The target is a DUF86 domain-containing protein from Inhella.

Target sequence: MKGTPHSVDEVLRHMLEAADEIIAFVQGMDAKAFEADRKTRNAAVRSLEVIGEAARNLQRHHPEFVELHPNLPLRAAAGMRNALIHGYFEVDWPQVWTTVVRDIPALRRQVQALLVSRA

Starting minibinder sequence: SPEAIAEIKRQQTQTVLGMAEDAMNQMIKNIDHVNDETLQSLKDIREHIKEAMKHANMEDDKRGKELLVKVDKLIDEVKARLKAKKAAQ

Predicted starting complex, target first:
Amino acid sequence: MKGTPHSVDEVLRHMLEAADEIIAFVQGMDAKAFEADRKTRNAAVRSLEVIGEAARNLQRHHPEFVELHPNLPLRAAAGMRNALIHGYFEVDWPQVWTTVVRDIPALRRQVQALLVSRA
Amino acid sequence: SPEAIAEIKRQQTQTVLGMAEDAMNQMIKNIDHVNDETLQSLKDIREHIKEAMKHANMEDDKRGKELLVKVDKLIDEVKARLKAKKAAQ
């Protein structure tokens, strides 16, 4: 089967979907509820890893796009994935909560705006 | 307007700084488990912070400058730990 996988827009949509999943997972929670809910917190980590892998994909396959958007936090998101996959045994759950409630909504807004401007 | 565009760049750069710091805090939590990929990721994060701050005209931003100091210190710590791990093998 032949195709053109990994277009910028396809990767951005994948990233947007993962961000939306995280926002839905934690809706109505506070930090304490999140840290106590092993199912939800593990699902959030998996979706953060998806976002970070999407960011790595853009860096690897679309370096010119990455250079044009230095304020899109791609390298930071990829760093989060690296930290989570190599340090899984001691996850800083308060920090994951901060990422999920502060940074992911901000990232989602940037990605959505980019998809709209590119349409 | 130019002022609105500049504010958007600043807000986006604050997100870069925040996410970079989040990733670094996770790495600190797991400092005993760092590897060569961790070191490369930190170097990438350092350059990302510099590029975002420059693009948003925030090179004098206190939070960003403090984060650059922190990332440099963490890079040094990771290097030392990787060297110690190789010596123990």
């Amino acid at each position: 089967m032949k195709g053109t996988p990994h277009s910028v827009d396809e990767v951005l949509r994948h990233m947007l979907e993962a961000a939306d999943e995280i926002i839905a997972f934690v809706q109505g929670m506070d930090a304490k509820a999140f840290e106590a809910d092993r199912k939800t917190r593990n699902a959030a980590v998996r979706s953060l890893e998806v976002i970070g892998e999407a960011a790595r994909n853009l860096q690897r396959h679309h370096p010119e796009f990455v250079e044009l958007h230095p304020n899109l936090p791609l390298r930071a998101a990829a760093g989060m994935r690296n930290a989570l996959i190599h340090g899984y045994f001691e996850v800083d759950w308060p920090q994951v909560w901060t990422t999920v409630v502060r940074d992911i909504p901000a990232l989602r807004r940037q990605v959505q705006a980019l998809l709209v401007s590119r349409a | 307007s130019p002022e609105a565009i500049a504010e958007i760049k600043r807000q986006q750069t604050q997100t870069v700084l925040g996410m970079a710091e989040d990733a670094m805090n996770q790495m600190i939590k797991n400092i005993d488990h760092v590897n060569d990929e961790t070191l490369q990721s930190l170097k990438d994060i350092r350059e990302h912070i510099k590029e975002a701050m420059k693009h948003a005209n925030m090179e004098d931003d206190k939070r960003g400058k403090e984060l650059l100091v922190k990332v440099d210190k963490l890079i040094d710590e990771v290097k030392a730990r990787l060297k110690a791990k190789k010596a123990a093998q």

Every structure here is a computer model, and every gain, loss or tie in binding is calculated rather than measured.

Problem: Do isoleucine in place of Thr15, serine in place of Glu37 and asparagine in place of Asp44 hurt the starting binder's predicted binding?

Solution: Yes, severely. In the starting design, Thr15 on the first helix rests against the target's Ala106; on the second, Glu37 hydrogen-bonds to the target's His86 and Asp44 grazes its Arg75. The variant cannot be placed reliably, so the cause is unclear.

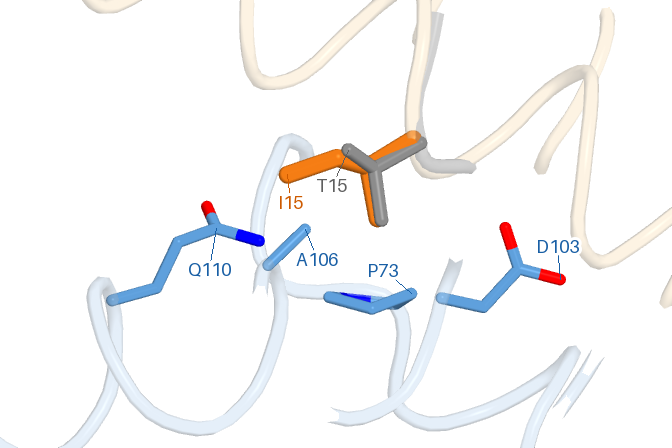
Isoleucine in place of Thr15, overlaid on the starting pose, with the old side chain gray, the new one orange and target residues, including Ala106, blue. The close-ups each come from a single predicted structure, whose polar contacts are dashed; the text follows the consensus of the predictions, so the two can differ.

Problem: True or false: isoleucine in place of Thr15, glutamine in place of Asp22 and glutamate in place of Asn30 favor predicted binding.

Solution: False; they strongly disfavor it. Along the first helix, Ile15 adds contact with the target's Pro73, but Gln22 forfeits aspartate's salt bridge to target Arg102 and hydrogen bond to Thr99. Glu30 loses a hydrogen bond to the backbone of the target's Glu90 and brings negative charge near that residue, which may repel it.

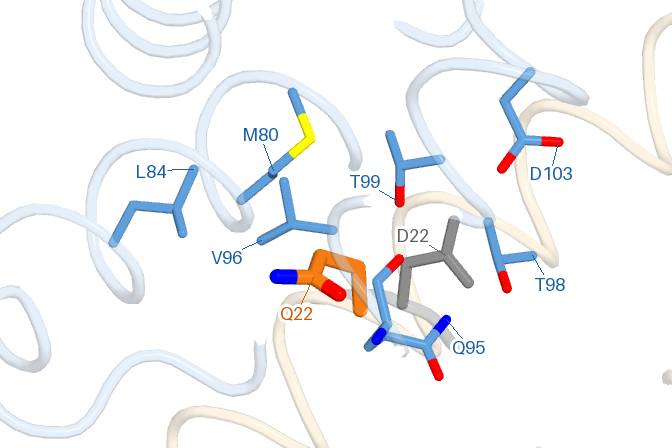
Glutamine in place of Asp22, near the target's Met80, Gln95 and Val96.

Problem: Is it true that glutamine in place of Glu37, glutamate in place of His48 and tyrosine in place of His55 leave predicted binding unaffected?

Solution: No, it rises, and this second-helix variant becomes the current lead. His48 hydrogen-bonds to the target backbone at Pro70, Leu72 and Ala76; Glu48 bonds at Leu74, Arg75 and Ala76 instead. These begin a helix, where exposed backbone NH groups plausibly suit a carboxylate. Gln37 and Tyr55 give up hydrogen bonds to the target's His86 and Asn71, respectively. No substitution can be credited alone.

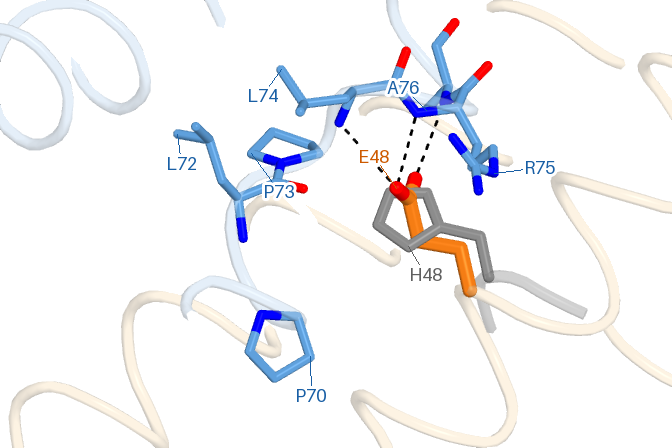
Glutamate in place of His48, beside the target's Leu74, Arg75 and Ala76.

Problem: With glutamate in place of Gln12 and aspartate in place of Asn30, does predicted binding match the current lead's?

Solution: No, it falls sharply. In the lead, Gln12 lies against the target's Asn71 and Gln110, and Asn30 bonds to its Glu90 backbone. No trustworthy pose emerges, though another acid near the target's Glu90 is a possible cause.

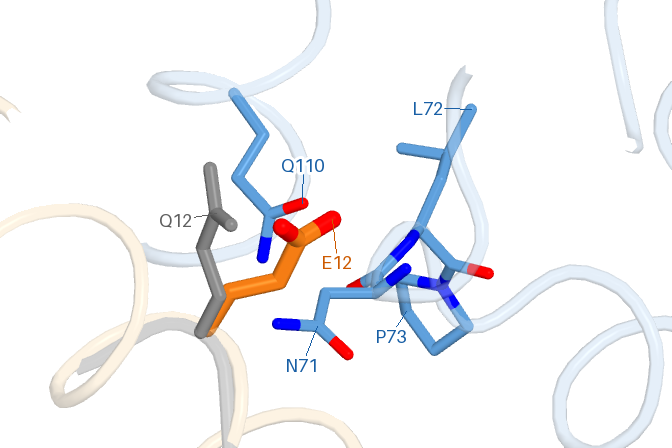
Glutamate in place of Gln12, overlaid on the lead's pose near the target's Asn71 and Gln110.

Problem: Do asparagine in place of Ser41 and lysine in place of Glu51 hurt predicted binding?

Solution: No, they help, and both join the current lead. On the second helix, Ser41 only brushes the target's Gly79, whereas the longer Asn41 settles against it. Glu51 merely rests on target Pro70, while Lys51 forms a salt bridge with Glu67. Closer fit and complementary charge may both contribute.

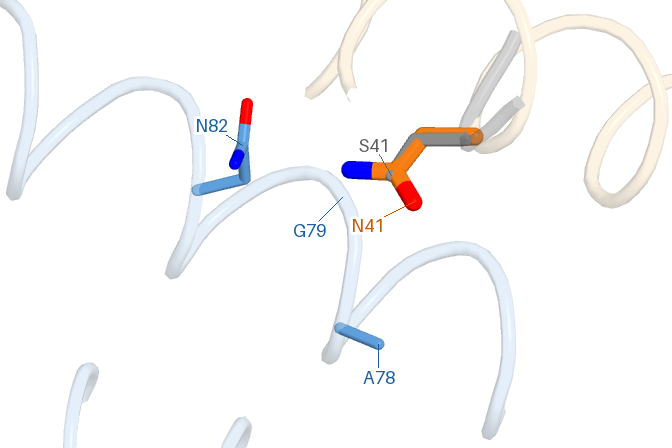
Asparagine in place of Ser41, near the target's Gly79 and Asn82.

Problem: True or false: tyrosine in place of Gln12 and alanine in place of Asn25 favor predicted binding.

Solution: False; it is essentially unaffected, and the lead stays. Tyr12 and Ala25 still touch the target's Asn71 and Gln95, respectively, but no longer hydrogen-bond to them. Those bonds seem dispensable, although a new salt bridge from binder Glu21 to target Arg102 may compensate.

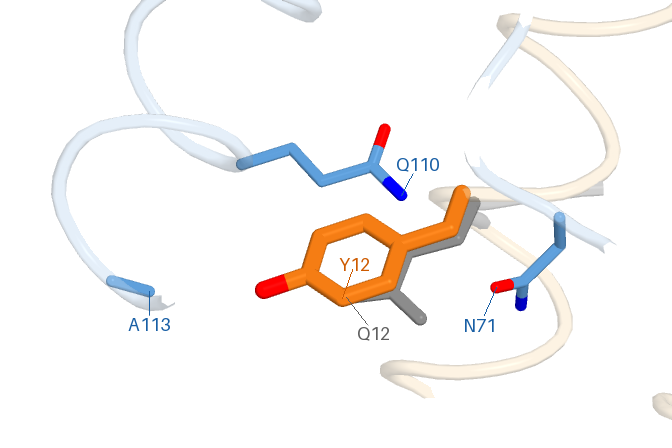
Tyrosine in place of Gln12, beside the target's Asn71 and Gln110.

Problem: Is it true that tyrosine in place of Gly18 and isoleucine in place of Met19 leave predicted binding unaffected?

Solution: No, it drops steeply. Midway along the lead's first helix, Gly18's backbone bonds to the target's Arg102, and Met19 nestles among its Pro73, Ala77, Asp103 and Leu107. The variant has no dependable pose; a bulky ring or a branched, less flexible side chain may not fit here.

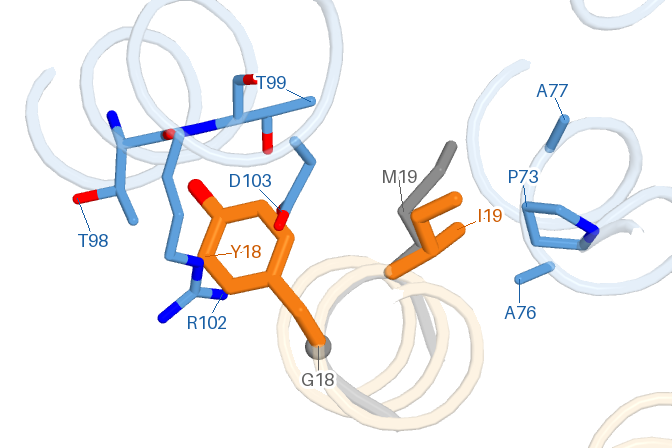
Tyrosine in place of Gly18 and isoleucine in place of Met19, overlaid on the lead's pose near the target's Pro73, Ala77 and Arg102.

Problem: With phenylalanine in place of Asn25 and histidine in place of Lys29, does predicted binding stay the same?

Solution: Yes, roughly, so neither is kept. Phe25 touches the target's Gln95 without asparagine's hydrogen bond, again suggesting a tolerant position. One helical turn on, His29 retains lysine's contacts with the target's Glu90 and Asp92, adding Val91 and a bond to the Glu90 backbone.

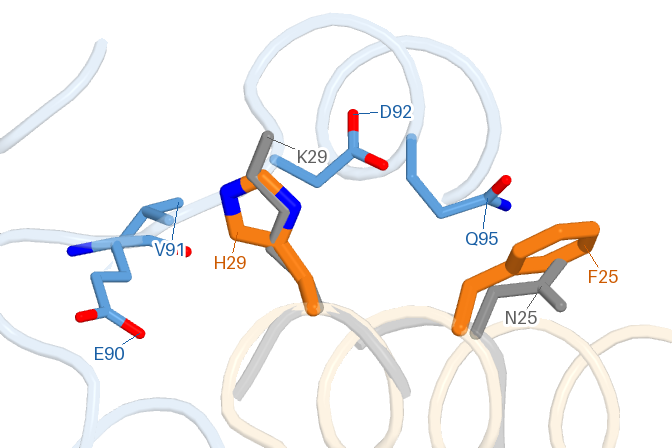
Phenylalanine in place of Asn25 and histidine in place of Lys29, by the target's Glu90, Asp92 and Gln95.

Problem: Do alanine in place of Asp22, tyrosine in place of Asn30 and valine in place of Ile45 hurt predicted binding?

Solution: No, they are about neutral, and the lead stands. Ala22 sheds aspartate's hydrogen bonds and salt bridge, but also its proximity to the target's negative Asp103. Tyr30 spreads over target Ala83, His86, Gly87 and Phe89 and bonds to Asn82, while the shorter Val45 loses Ala76. Gains and losses may cancel.

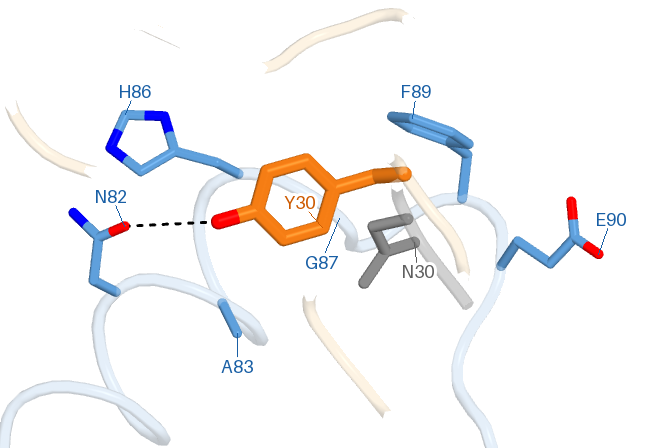
Tyrosine in place of Asn30, near the target's Asn82, His86 and Phe89.

Problem: True or false: tryptophan in place of Met19, glutamine in place of Asn30 and arginine in place of Glu48 favor predicted binding.

Solution: False; they heavily disfavor it, and no credible pose results. Tryptophan may overfill Met19's site by the target's Pro73, and arginine should suit the backbone NH groups near target Arg75 poorly. Whether Asn30's bond to the target's Ala83 backbone matters is unresolved.

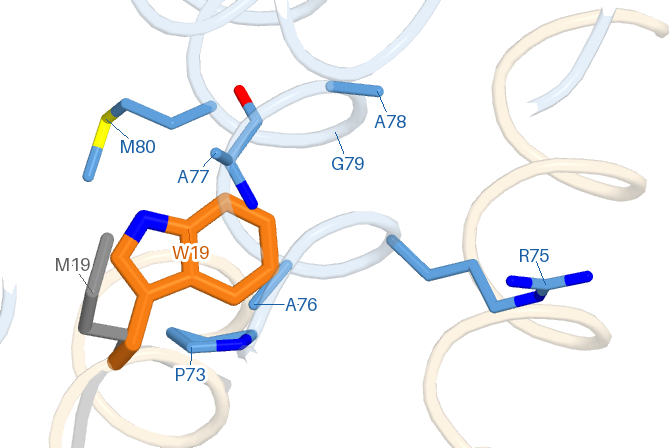
Tryptophan in place of Met19, overlaid on the lead's pose by the target's Pro73, Ala77 and Met80.

Problem: Is it true that serine in place of Asn41, histidine in place of Glu48 and glutamate in place of Lys51 leave predicted binding unaffected?

Solution: No, restoring these starting residues lowers it greatly. Ser41 loses the target's Gly79, His48 returns to its original backbone partners, and Glu51 pairs with target Arg75 rather than Glu67. Gln37 and Tyr55 remain, so they apparently cannot sustain the lead's advantage alone.

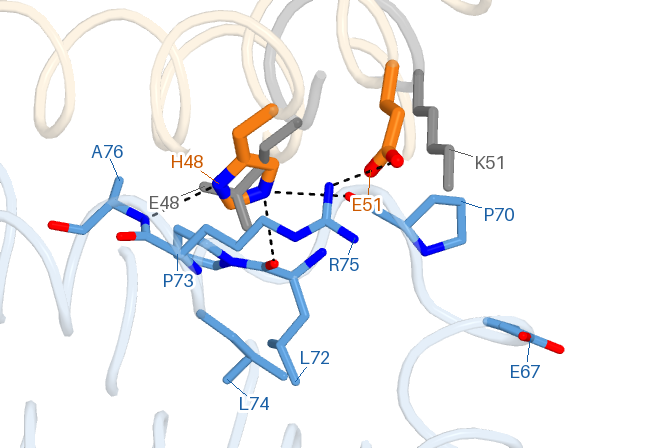
Histidine in place of Glu48 and glutamate in place of Lys51, near the target's Glu67, Pro70 and Arg75.

Problem: With glutamine in place of Val16, tyrosine in place of Met27 and alanine in place of Glu48, does predicted binding stay the same?

Solution: No, it decreases markedly. On the first helix, Gln16 and Tyr27 gain hydrogen bonds to the target backbone at Ala76 and Ala83, respectively. Ala48, however, only touches the target's Arg75, and the loss of glutamate's backbone bonds may outweigh those gains.

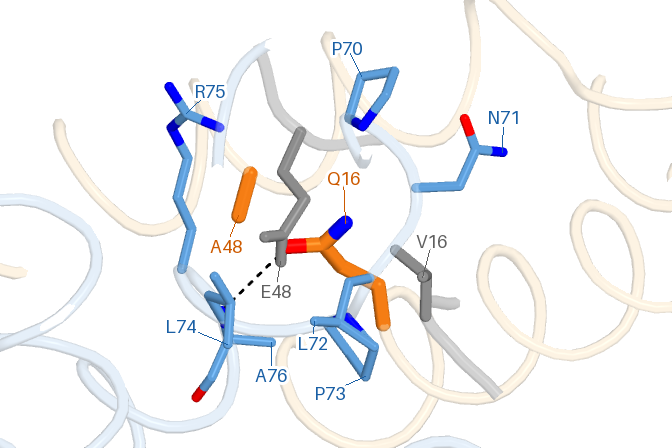
Glutamine in place of Val16 and alanine in place of Glu48, around the target's Pro73, Arg75 and Ala76.

Problem: Do tyrosine in place of Ala23, threonine in place of Asn25 and proline in place of Asn30 hurt predicted binding?

Solution: Yes, badly. Ala23 sits against the target's Met80; Tyr23 also reaches Gly79 and Ala83, while binder Met27 and Asn41 lose Gly79, hinting at crowding. Thr25 and Pro30 drop their hydrogen bonds to the target, and proline may also distort the first helix.

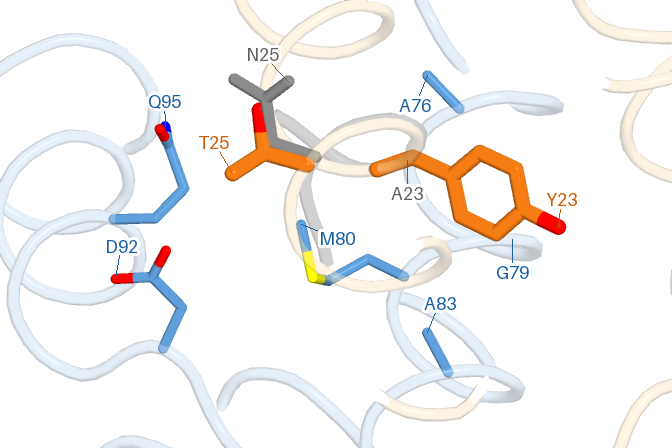
Tyrosine in place of Ala23 and threonine in place of Asn25, near the target's Gly79, Met80 and Gln95.

Problem: True or false: leucine in place of Ala23 and glutamine in place of Glu48 favor predicted binding.

Solution: False; it becomes far weaker, with no reliable pose. Leucine may be too large against the target's Met80. Glutamine keeps glutamate's shape but lacks the charge that probably suits the target's helix start. Either could be responsible.

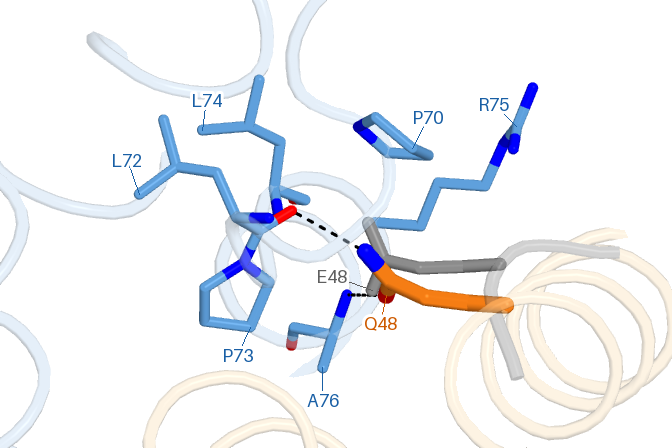
Glutamine in place of Glu48, by the target's Leu74, Arg75 and Ala76.

Problem: Is it true that serine in place of Gln12, leucine in place of Glu48 and isoleucine in place of Ala52 leave predicted binding unaffected?

Solution: No, it plunges, and the binder's placement is uncertain. Leucine's side chain cannot make Glu48's hydrogen bonds. Serine shortens Gln12's reach toward the target's Asn71, and isoleucine adds bulk where Ala52, on the second helix, skims target Pro70 and Asn71.

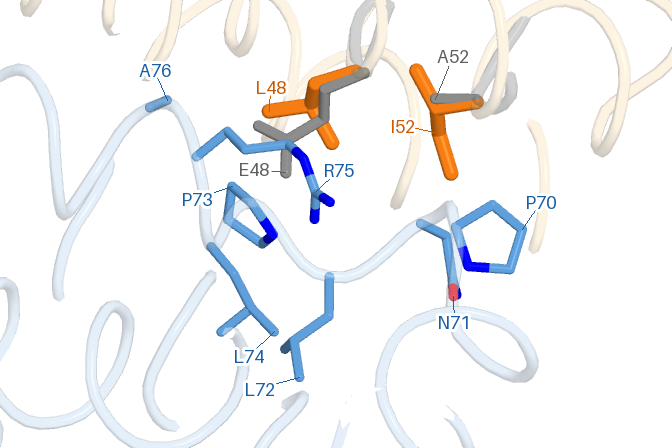
Leucine in place of Glu48 and isoleucine in place of Ala52, overlaid on the lead's pose along the target's Pro70 to Ala76.

Problem: With asparagine in place of Asp44 and glutamate in place of Ala52, does predicted binding stay the same?

Solution: No, it is much reduced. The lead's Asp44 lies against the target's positive Arg75, so neutralizing it may cost attraction, while Glu52 may crowd the target's Pro70 and Asn71. Without a convincing pose, both explanations are tentative.

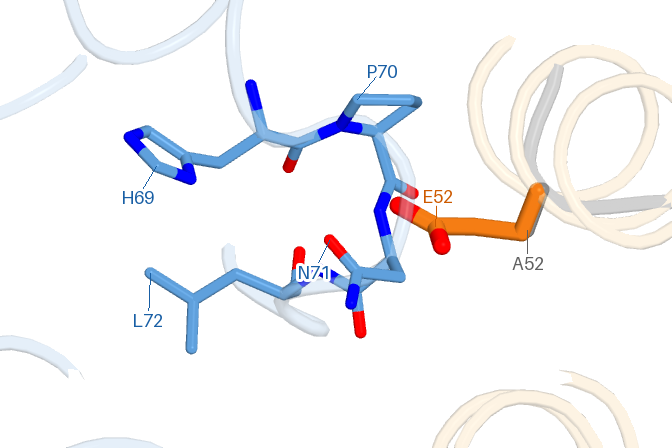
Glutamate in place of Ala52, overlaid on the lead's pose by the target's Pro70 and Asn71.

Problem: Do glycine in place of Asp22 and valine in place of Asn30 hurt predicted binding?

Solution: No, they improve it, and this variant becomes the current lead. Gly22 gives up the salt bridge to the target's Arg102 and hydrogen bonds to Gln95 and Thr99, but removes a like charge beside Asp103. Val30 trades a bond to the target's Ala83 backbone for uncharged contact with Glu90, keeping Gly87. Reduced repulsion may help, though the contacts do not fully explain the gain.

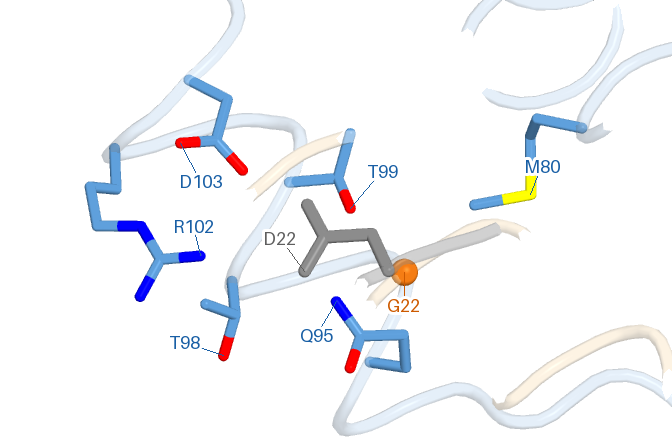
Glycine in place of Asp22, facing the target's Thr99, Arg102 and Asp103.

Problem: True or false: alanine in place of Val16 and phenylalanine in place of Tyr55 favor predicted binding.

Solution: False; it scarcely changes, and the lead is retained. Ala16 only grazes the target's Asn71 and Pro73, where valine sits snugly. Phe55 preserves tyrosine's contacts with target Pro70 and Asn71, suggesting that the hydroxyl contributes little.

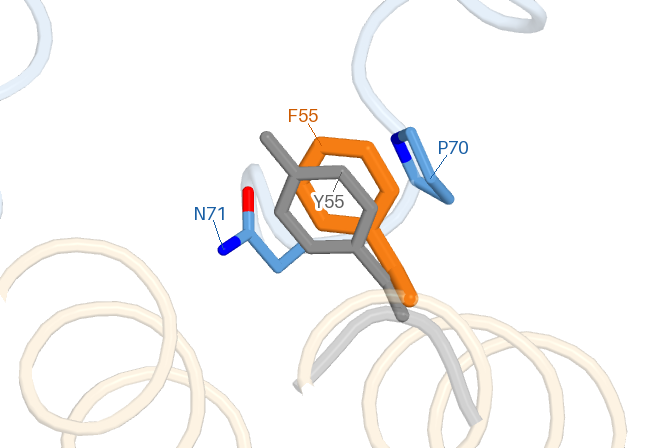
Phenylalanine in place of Tyr55, against the target's Pro70 and Asn71.

Problem: Is it true that alanine in place of Val16, phenylalanine in place of Glu48 and glutamine in place of Ala52 leave predicted binding unaffected?

Solution: No, it falls a long way. Phe48 covers the target's Leu72, Pro73 and Arg75 but loses the backbone hydrogen bonds, and Gln52 presses on target Asn71. Since Ala16 is tolerated alongside Phe55, positions 48 and 52 are the likelier causes.

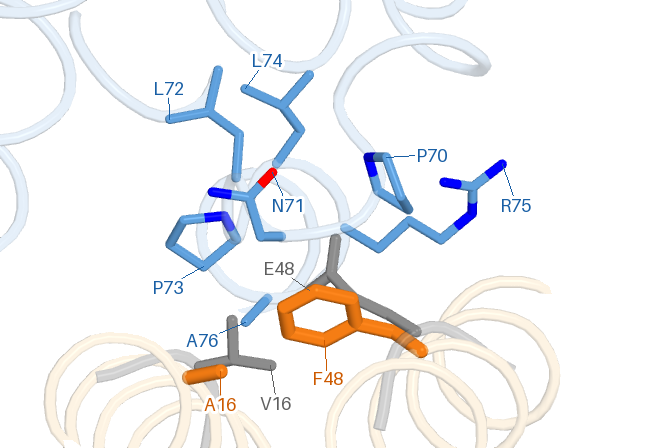
Alanine in place of Val16 and phenylalanine in place of Glu48, near the target's Asn71, Pro73 and Arg75.

The best design overall carries Gly22, Val30, Gln37, Asn41, Glu48, Lys51 and Tyr55. Its modelled interface is confident, and its predicted binding is far better than the starting design's.

Final sequence: SPEAIAEIKRQQTQTVLGMAEGAMNQMIKVIDHVNDQTLQNLKDIREEIKKAMKYANMEDDKRGKELLVKVDKLIDEVKARLKAKKAAQ

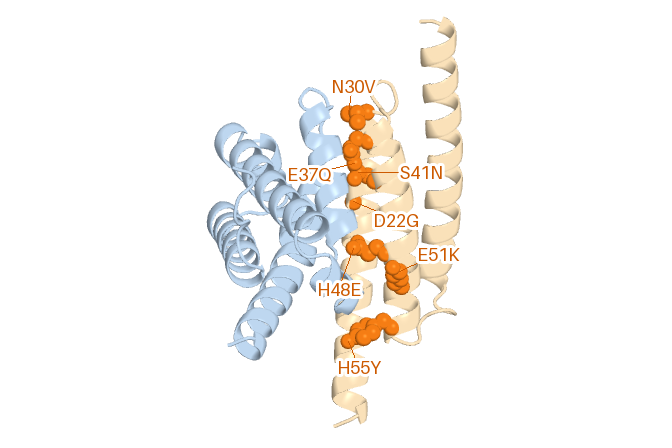
The final complex, with the target pale blue, the binder pale orange and side chains that differ from the start as orange spheres.

Against this target, the predictions most consistently favor glutamate at binder position 48, bonded to the target backbone from Leu74 to Ala76. Every variant replacing it fares far worse, although each also carries other substitutions. Along the same helix, they favor Asn41 by the target's Gly79 and Asn82, Asp44 by its Arg75, a positive Lys51 opposite its Glu67, and an aromatic ring at 55 over its Pro70 and Asn71.

On the first helix, they favor flexible, hydrophobic Met19 by the target's Pro73 and Leu107, glycine at 22 paired with valine at 30, and the unchanged Gln26, which bonds to the target backbone at Glu90 and Asp92. Binder positions 12, 16, 25 and 29 allow some variation. With the same caution about combined substitutions, the predictions argue against extra bulk at 18, 23 and 52, and against an acid or proline at 30.